User: What surface does this minibinder cover on its target, a bacterial ferrous iron transporter FeoA-like domain-containing protein?

Target: MTLADLKVGNRARIVELAGEDETVERLMEMGLTEGTEFSLVRFAPLGDPLEIKTRGYHLSLRKADAANIKVEPING

Starting binder: QRKEPYEYLMISRENFTVFIEVYEDENGKPIYDPFIYDKDGNLVRKADDGEFKSEVDAIKFGMEFLEEQ

This is the structural model for those sequences.
């Protein structure tokens, strides 16, 4: 599943970054790497971009970029 | 001459928010202008208009500021 498949309030861990090299580099520069845990905080009013929280940052992500982030849910 | 932005990226941490505005130059190529605001809405840092033609570089500009704080 990808980050784009999550619902508000879900927590997950990044297991793989897919996509073109530039996309992966952008995601890594924002601190989104394999093993990173995060929560989905909200969607913008139009459903894109979305907002996540990780390690004290709130980040907006395009839904298309979120679809390149493979995740596994965290259930506690 | 700066065109109307069509997209933005937001990164915020505790006391600061980075907005990166995305627009096209005269040749149709994307430009990424980072602006950093404090929690009161004051602009505290920006790059020169059109300095970044790479989204990664604009993100680095904002992240370096946030990490300095």
């Amino acid at each position: 599943m990808t980050l784009a498949d999550l619902k508000v309030g879900n927590r997950a861990r990044i297991v793989e970054l897919a996509g073109e090299d530039e996309t992966v580099e952008r995601l890594m520069e924002m601190g989104l790497t394999e093993g990173t845990e995060f929560s989905l905080v909200r969607f913008a009013p139009l459903g894109d971009p979305l907002e996540i929280k990780t390690r004290g940052y709130h980040l907006s992500l395009r839904k298309a970029d979120a679809a390149n982030i493979k995740v596994e849910p965290i259930n506690g | 001459q700066r065109k109307e932005p069509y997209e933005y990226l937001m990164i915020s941490r505790e006391n600061f928010t980075v907005f990166i505005e995305v627009y096209e130059d005269e040749n149709g190529k994307p430009i990424y202008d980072p602006f950093i605001y404090d929690k009161d809405g004051n602009l505290v840092r920006k790059a020169d208009d059109g300095e970044f033609k790479s989204e990664v570089d604009a993100i680095k500009f904002g992240m370096e500021f946030l990490e300095e704080q």

Reply: It covers a strand edge, around Tyr57 to Arg62, and a neighboring helix bearing Glu25, Arg26, Glu29 and Met30. The binder's first strand pairs with that edge, and its helix lies against the target's helix. All structures and outcomes here are computed, not measured.

User: Binder Ile11 touches target Met30 and Leu59, while binder Lys60 and Met63 touch target Glu29 and Tyr57, respectively. Which direction does binding move with I11Q+K60H+M63V?

Reply: Sharply downward, in the prediction, with no reliable pose. Polar glutamine may suit Ile11's greasy surroundings poorly, though any of the three substitutions could contribute.

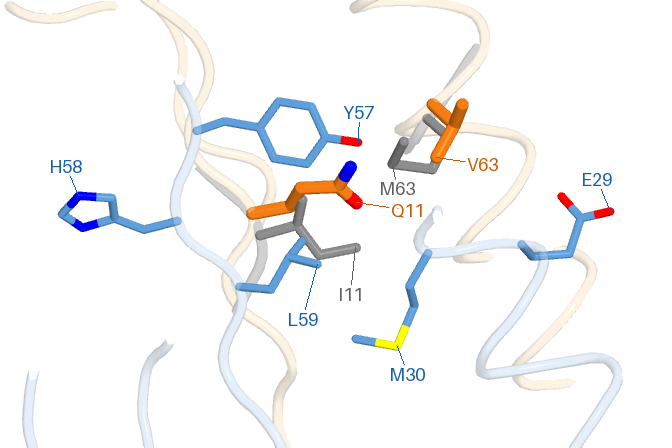
I11Q and M63V near target Met30, Tyr57 and Leu59, with old side chains gray, new ones orange and target residues blue. Here and below, any dashes link polar atoms that lie close in one sampled model; the text counts only contacts that most of the models share.

User: Binder Met10 touches target Glu51 and pairs backbones with Ser60; binder Val56 rests against target Glu25 and Arg26. Is M10H+V56E bad news for binding?

Reply: Yes, predicted binding suffers badly, and the binder's placement becomes uncertain. Adding a glutamate beside target Glu25 may cause repulsion.

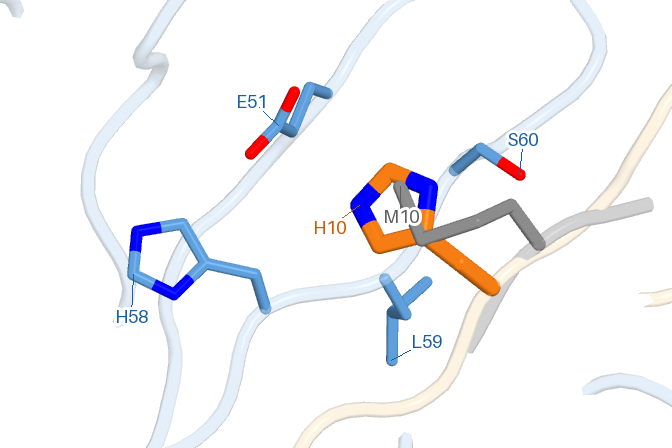
M10H near target Glu51 and Ser60.

User: Binder loop residues Lys3 and Asp40 make no lasting contact, while Lys60 touches target Glu29. Does K3P+D40N+K60R weaken the interaction?

Reply: No, the modeled interaction tightens, and this becomes the running best. Binder Arg60 adds a salt bridge to target Glu29, though binder Ile59 leaves target Arg26. The bridge plausibly helps, but so might the loop substitutions, which remain off the interface.

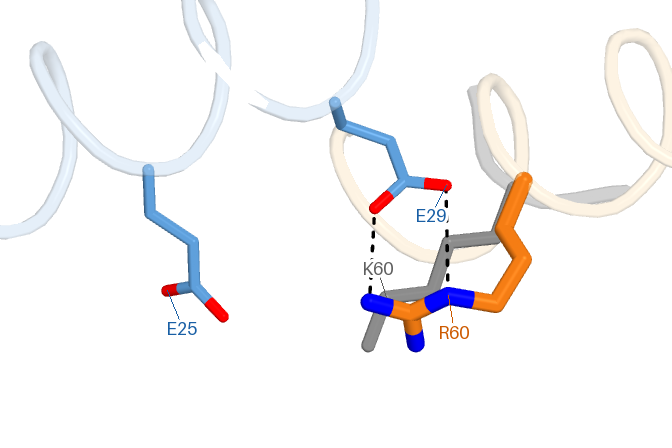
K60R near target Glu25 and Glu29.

User: On the binder's first strand, Leu9 now touches target Arg62, and Arg13 touches target Tyr57. Is the L9Y+R13V variant expected to bind less well than the running best?

Reply: Yes, much weaker binding is predicted, without a dependable pose. Tyrosine may crowd the interface, or valine may fall short of target Tyr57.

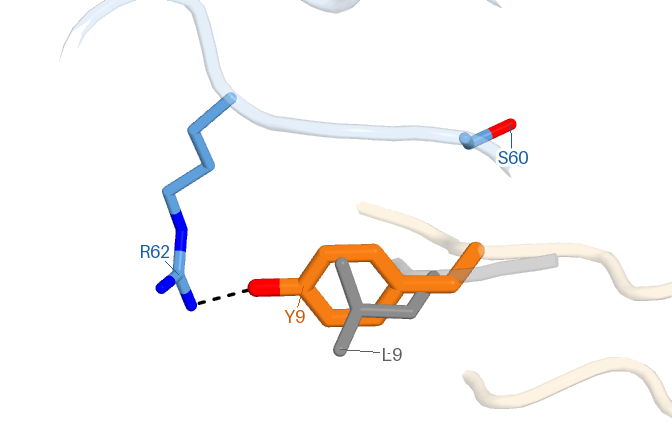
L9Y near target Ser60 and Arg62.

User: Binder Glu7, on that strand, forms a salt bridge with target Arg62. Which way does binding move with E7M?

Reply: Steeply downward, as modeled, and no clear complex emerges. This lone substitution suggests that the negative charge facing target Arg62 matters.

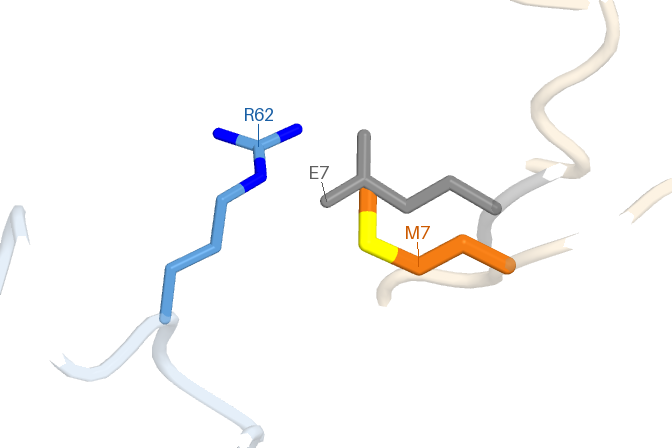
E7M near target Arg62.

User: Binder helix residue Glu55 bridges to target Arg26 and Arg62, and binder Leu9 touches the latter. Is L9Q+E55K bad news?

Reply: Yes, predicted binding suffers greatly, leaving no trustworthy pose. Lysine probably repels both arginines, although the glutamine may also hurt.

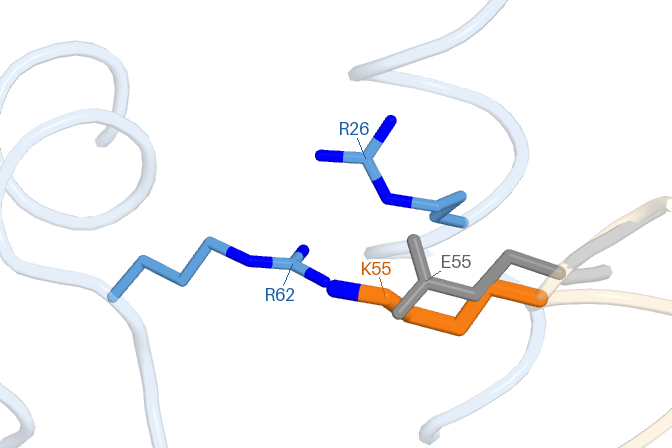
E55K laid onto the earlier design's pose, near target Arg26 and Arg62.

User: Binder Glu7 bridges to target Arg62, binder Ser12 pairs backbones with target His58, and binder Glu67 grazes target Tyr57. Does E7M+S12N+E67L weaken the interaction?

Reply: Yes, it greatly weakens the predicted interaction, and the pose is unresolved. E7M did that alone, so little is learned about its companions.

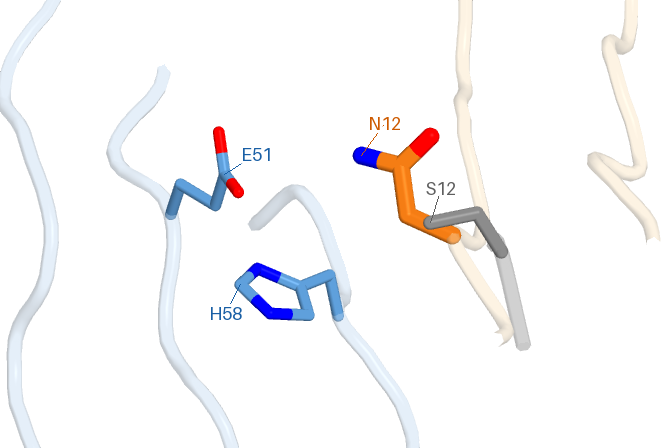
S12N laid onto the earlier design's pose, near target Glu51 and His58.

User: In the binder's helix, Ile59 lies against target Glu29 and Met30, and Met63 against target Tyr57. Would one expect I59V+M63I to bind less well?

Reply: Yes, far weaker binding is predicted, with no convincing placement. Both replacements have less reach and may leave gaps in the packing.

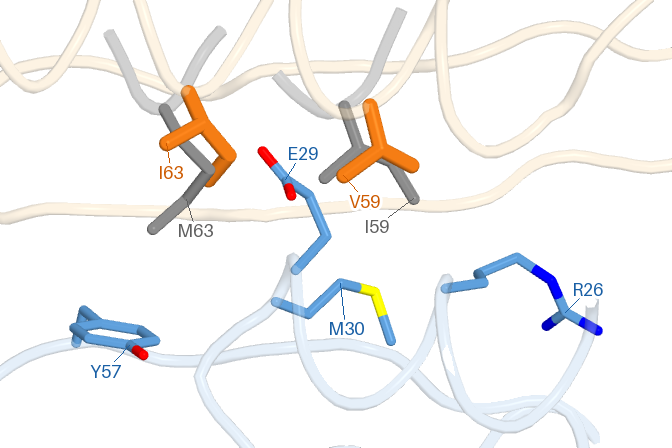
I59V and M63I near target Glu29, Met30 and Tyr57.

User: Binder Met10 now touches target Glu51 and His58, and binder Met63 still meets target Tyr57. Where does binding go with M10D+M63Y?

Reply: Far downward, by prediction, with no settled pose. Aspartate may repel target Glu51, and tyrosine may be too bulky for its site.

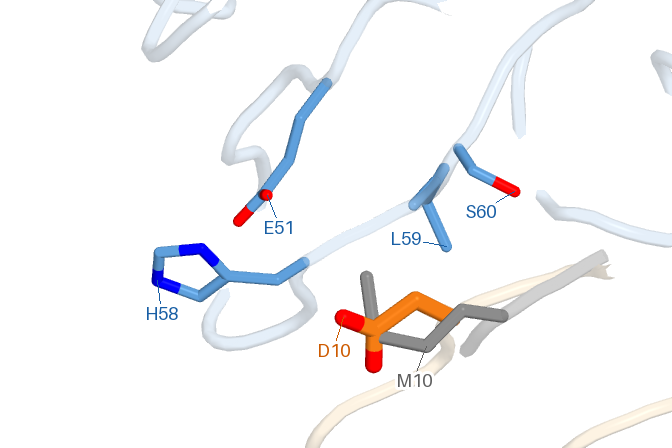
M10D laid onto the earlier design's pose, near target Glu51 and His58.

User: Binder Ser54 sits in a loop just before the helix, without persistent target contact. Is S54R bad news?

Reply: No, good news: predicted binding rises, and S54R joins the running best. The arginine forms a salt bridge with target Glu25, as binder Arg60 now does too, and binder Ile59 regains target Arg26. A long, positive side chain likely reaches an acid that serine cannot.

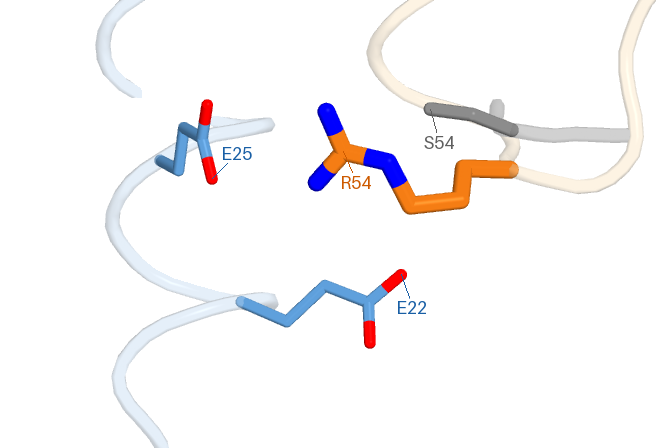
S54R near target Glu22 and Glu25.

User: Binder Met10 still touches target Glu51 and His58, while binder Glu67 now hydrogen-bonds to target Tyr57. Does M10R+E67K weaken the interaction?

Reply: No, the modeled interaction is essentially unaffected, and the running best stands. Binder Arg10 keeps the backbone bonds to target Ser60 and bridges to Glu51, but approaches the target's positive Arg42. Binder Lys67 only brushes target Tyr57. Gains and losses may cancel.

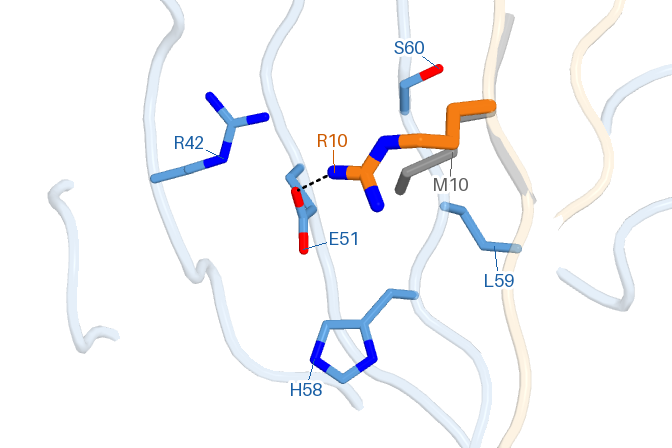
M10R near target Arg42, Glu51 and Ser60.

User: Binder Glu7 leans on and bridges to target Arg62; binder Met63 rests on target Tyr57. Is weaker binding predicted for the E7D+M63K variant?

Reply: No, better binding is predicted, and both substitutions are carried forward. Binder Asp7 keeps the bridge, while Lys63 retains target Tyr57 and hydrogen-bonds to the backbone of target Glu29 and Met30. Target Met30 trades binder Ile11 for Leu9, and binder Met10 loses its packing. Lysine may satisfy exposed carbonyls at the target helix's end, but neither substitution can be credited separately.

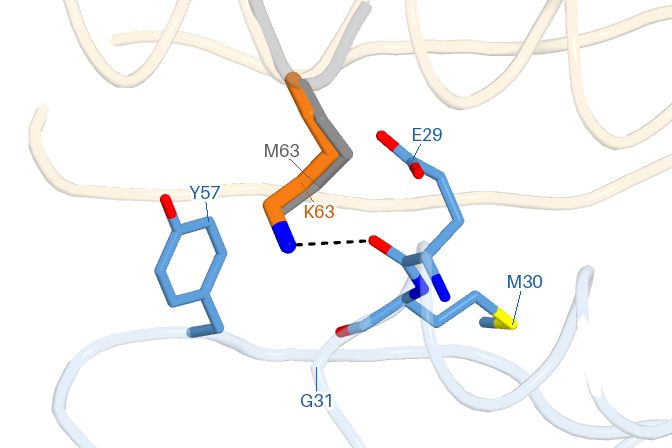
M63K near target Glu29, Met30, Gly31 and Tyr57.

User: Binder loop residue Glu14 just grazes target Gly56. Which direction does binding move with E14K?

Reply: Nowhere; predicted binding stays about flat, so the substitution is not kept. The lysine finds no regular partner, probably because it lies at the interface's fringe.

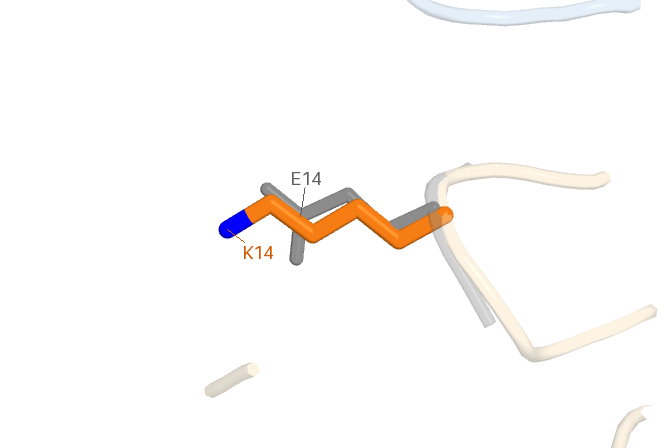
E14K, with no target residue close enough to draw.

User: Binder Glu55 bridges to target Arg26 and Arg62, and binder Arg60 to target Glu25 and Glu29. Is E55D+R60A bad news?

Reply: Yes, computed binding suffers severely, with no credible pose. Alanine cannot form salt bridges, and aspartate may be too short to reach both arginines.

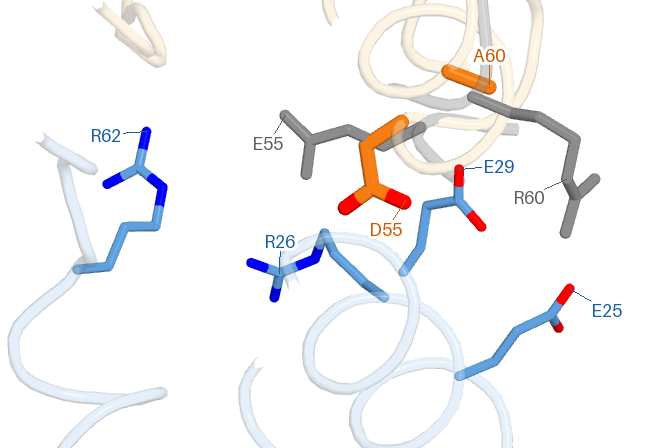
E55D and R60A near target Glu25, Arg26, Glu29 and Arg62.

User: Binder Arg13 lies against target Tyr57, which binder Glu67 now only skims. Does R13Y+E67K weaken the interaction?

Reply: Yes, it weakens the predicted interaction. Binder Tyr13 still touches target Tyr57, while Lys67 has no stable contact. Binder Lys63 gains a bridge to target Glu29 but loses target Met30 and Tyr57, and binder Ile59 leaves target Arg26. That rearrangement may explain the decline.

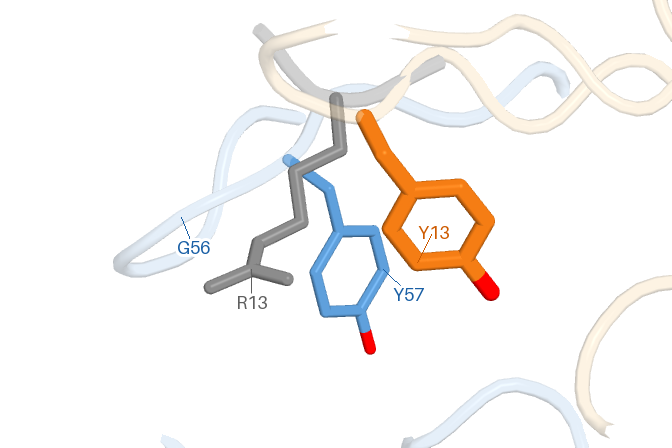
R13Y near target Gly56 and Tyr57.

User: Binder Met10 pairs backbones with target Ser60, binder Tyr37 on the third strand has no regular contact, and binder Arg54 bridges to target Glu25. Would one expect M10E+Y37F+R54T to bind less well?

Reply: Yes, much weaker binding is predicted, and the pose is uncertain. Threonine presumably forfeits the bridge, while glutamate may repel target Glu51.

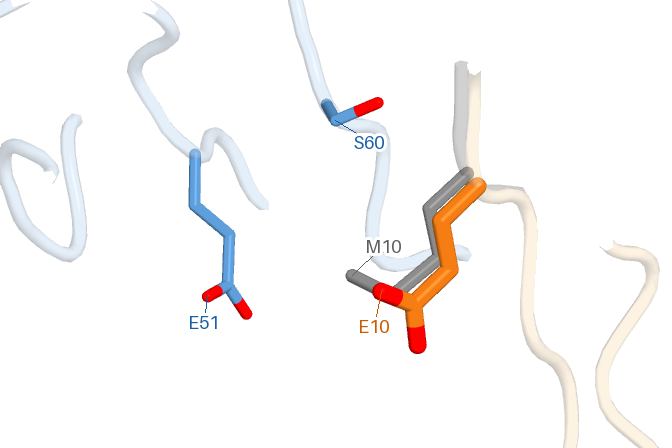
M10E near target Glu51 and Ser60.

User: Which design is best overall?

Reply: The one carrying K3P+E7D+D40N+S54R+K60R+M63K, predicted to bind far better than the start, with a confidently modeled interface.

Final binder: QRPEPYDYLMISRENFTVFIEVYEDENGKPIYDPFIYDKNGNLVRKADDGEFKREVDAIRFGKEFLEEQ

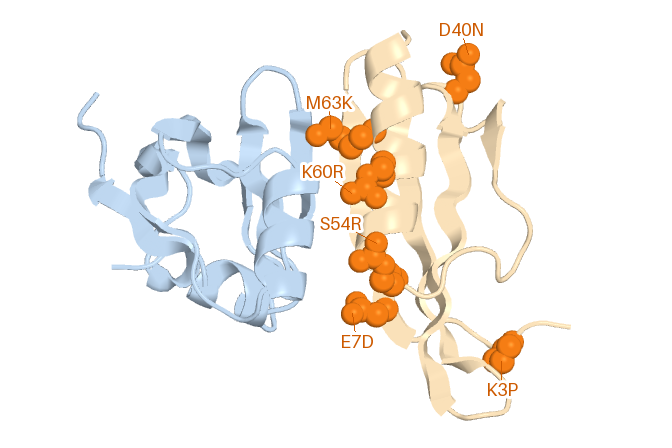
The final complex, with the target pale blue, the binder pale orange and side chains that differ from the start as orange spheres.

User: What does this target want from a binder?

Reply: The predictions favor a binder strand whose positions 10 and 12 pair backbones with target Ser60 and His58. Around it, hydrophobic binder residues Leu9, Ile11, Val56, Ile59 and Leu66 cover the target's helix, Tyr57 and Leu59.

They also favor matched charges: an acid at binder position 7 for target Arg62, glutamate at 55 for target Arg26 and Arg62, and arginines at 54 and 60 for the target's Glu25 and Glu29 patch. Lysine at binder position 63 appears to suit the end of the target's helix.

The clearest thing to avoid is losing the acid at binder position 7. More tentatively, since these came in combinations, the predictions disfavor acids at binder positions 10 or 56, glutamine at 9 or 11, a reversed charge at 55, and shorter side chains at 55, 59, 60 or 63.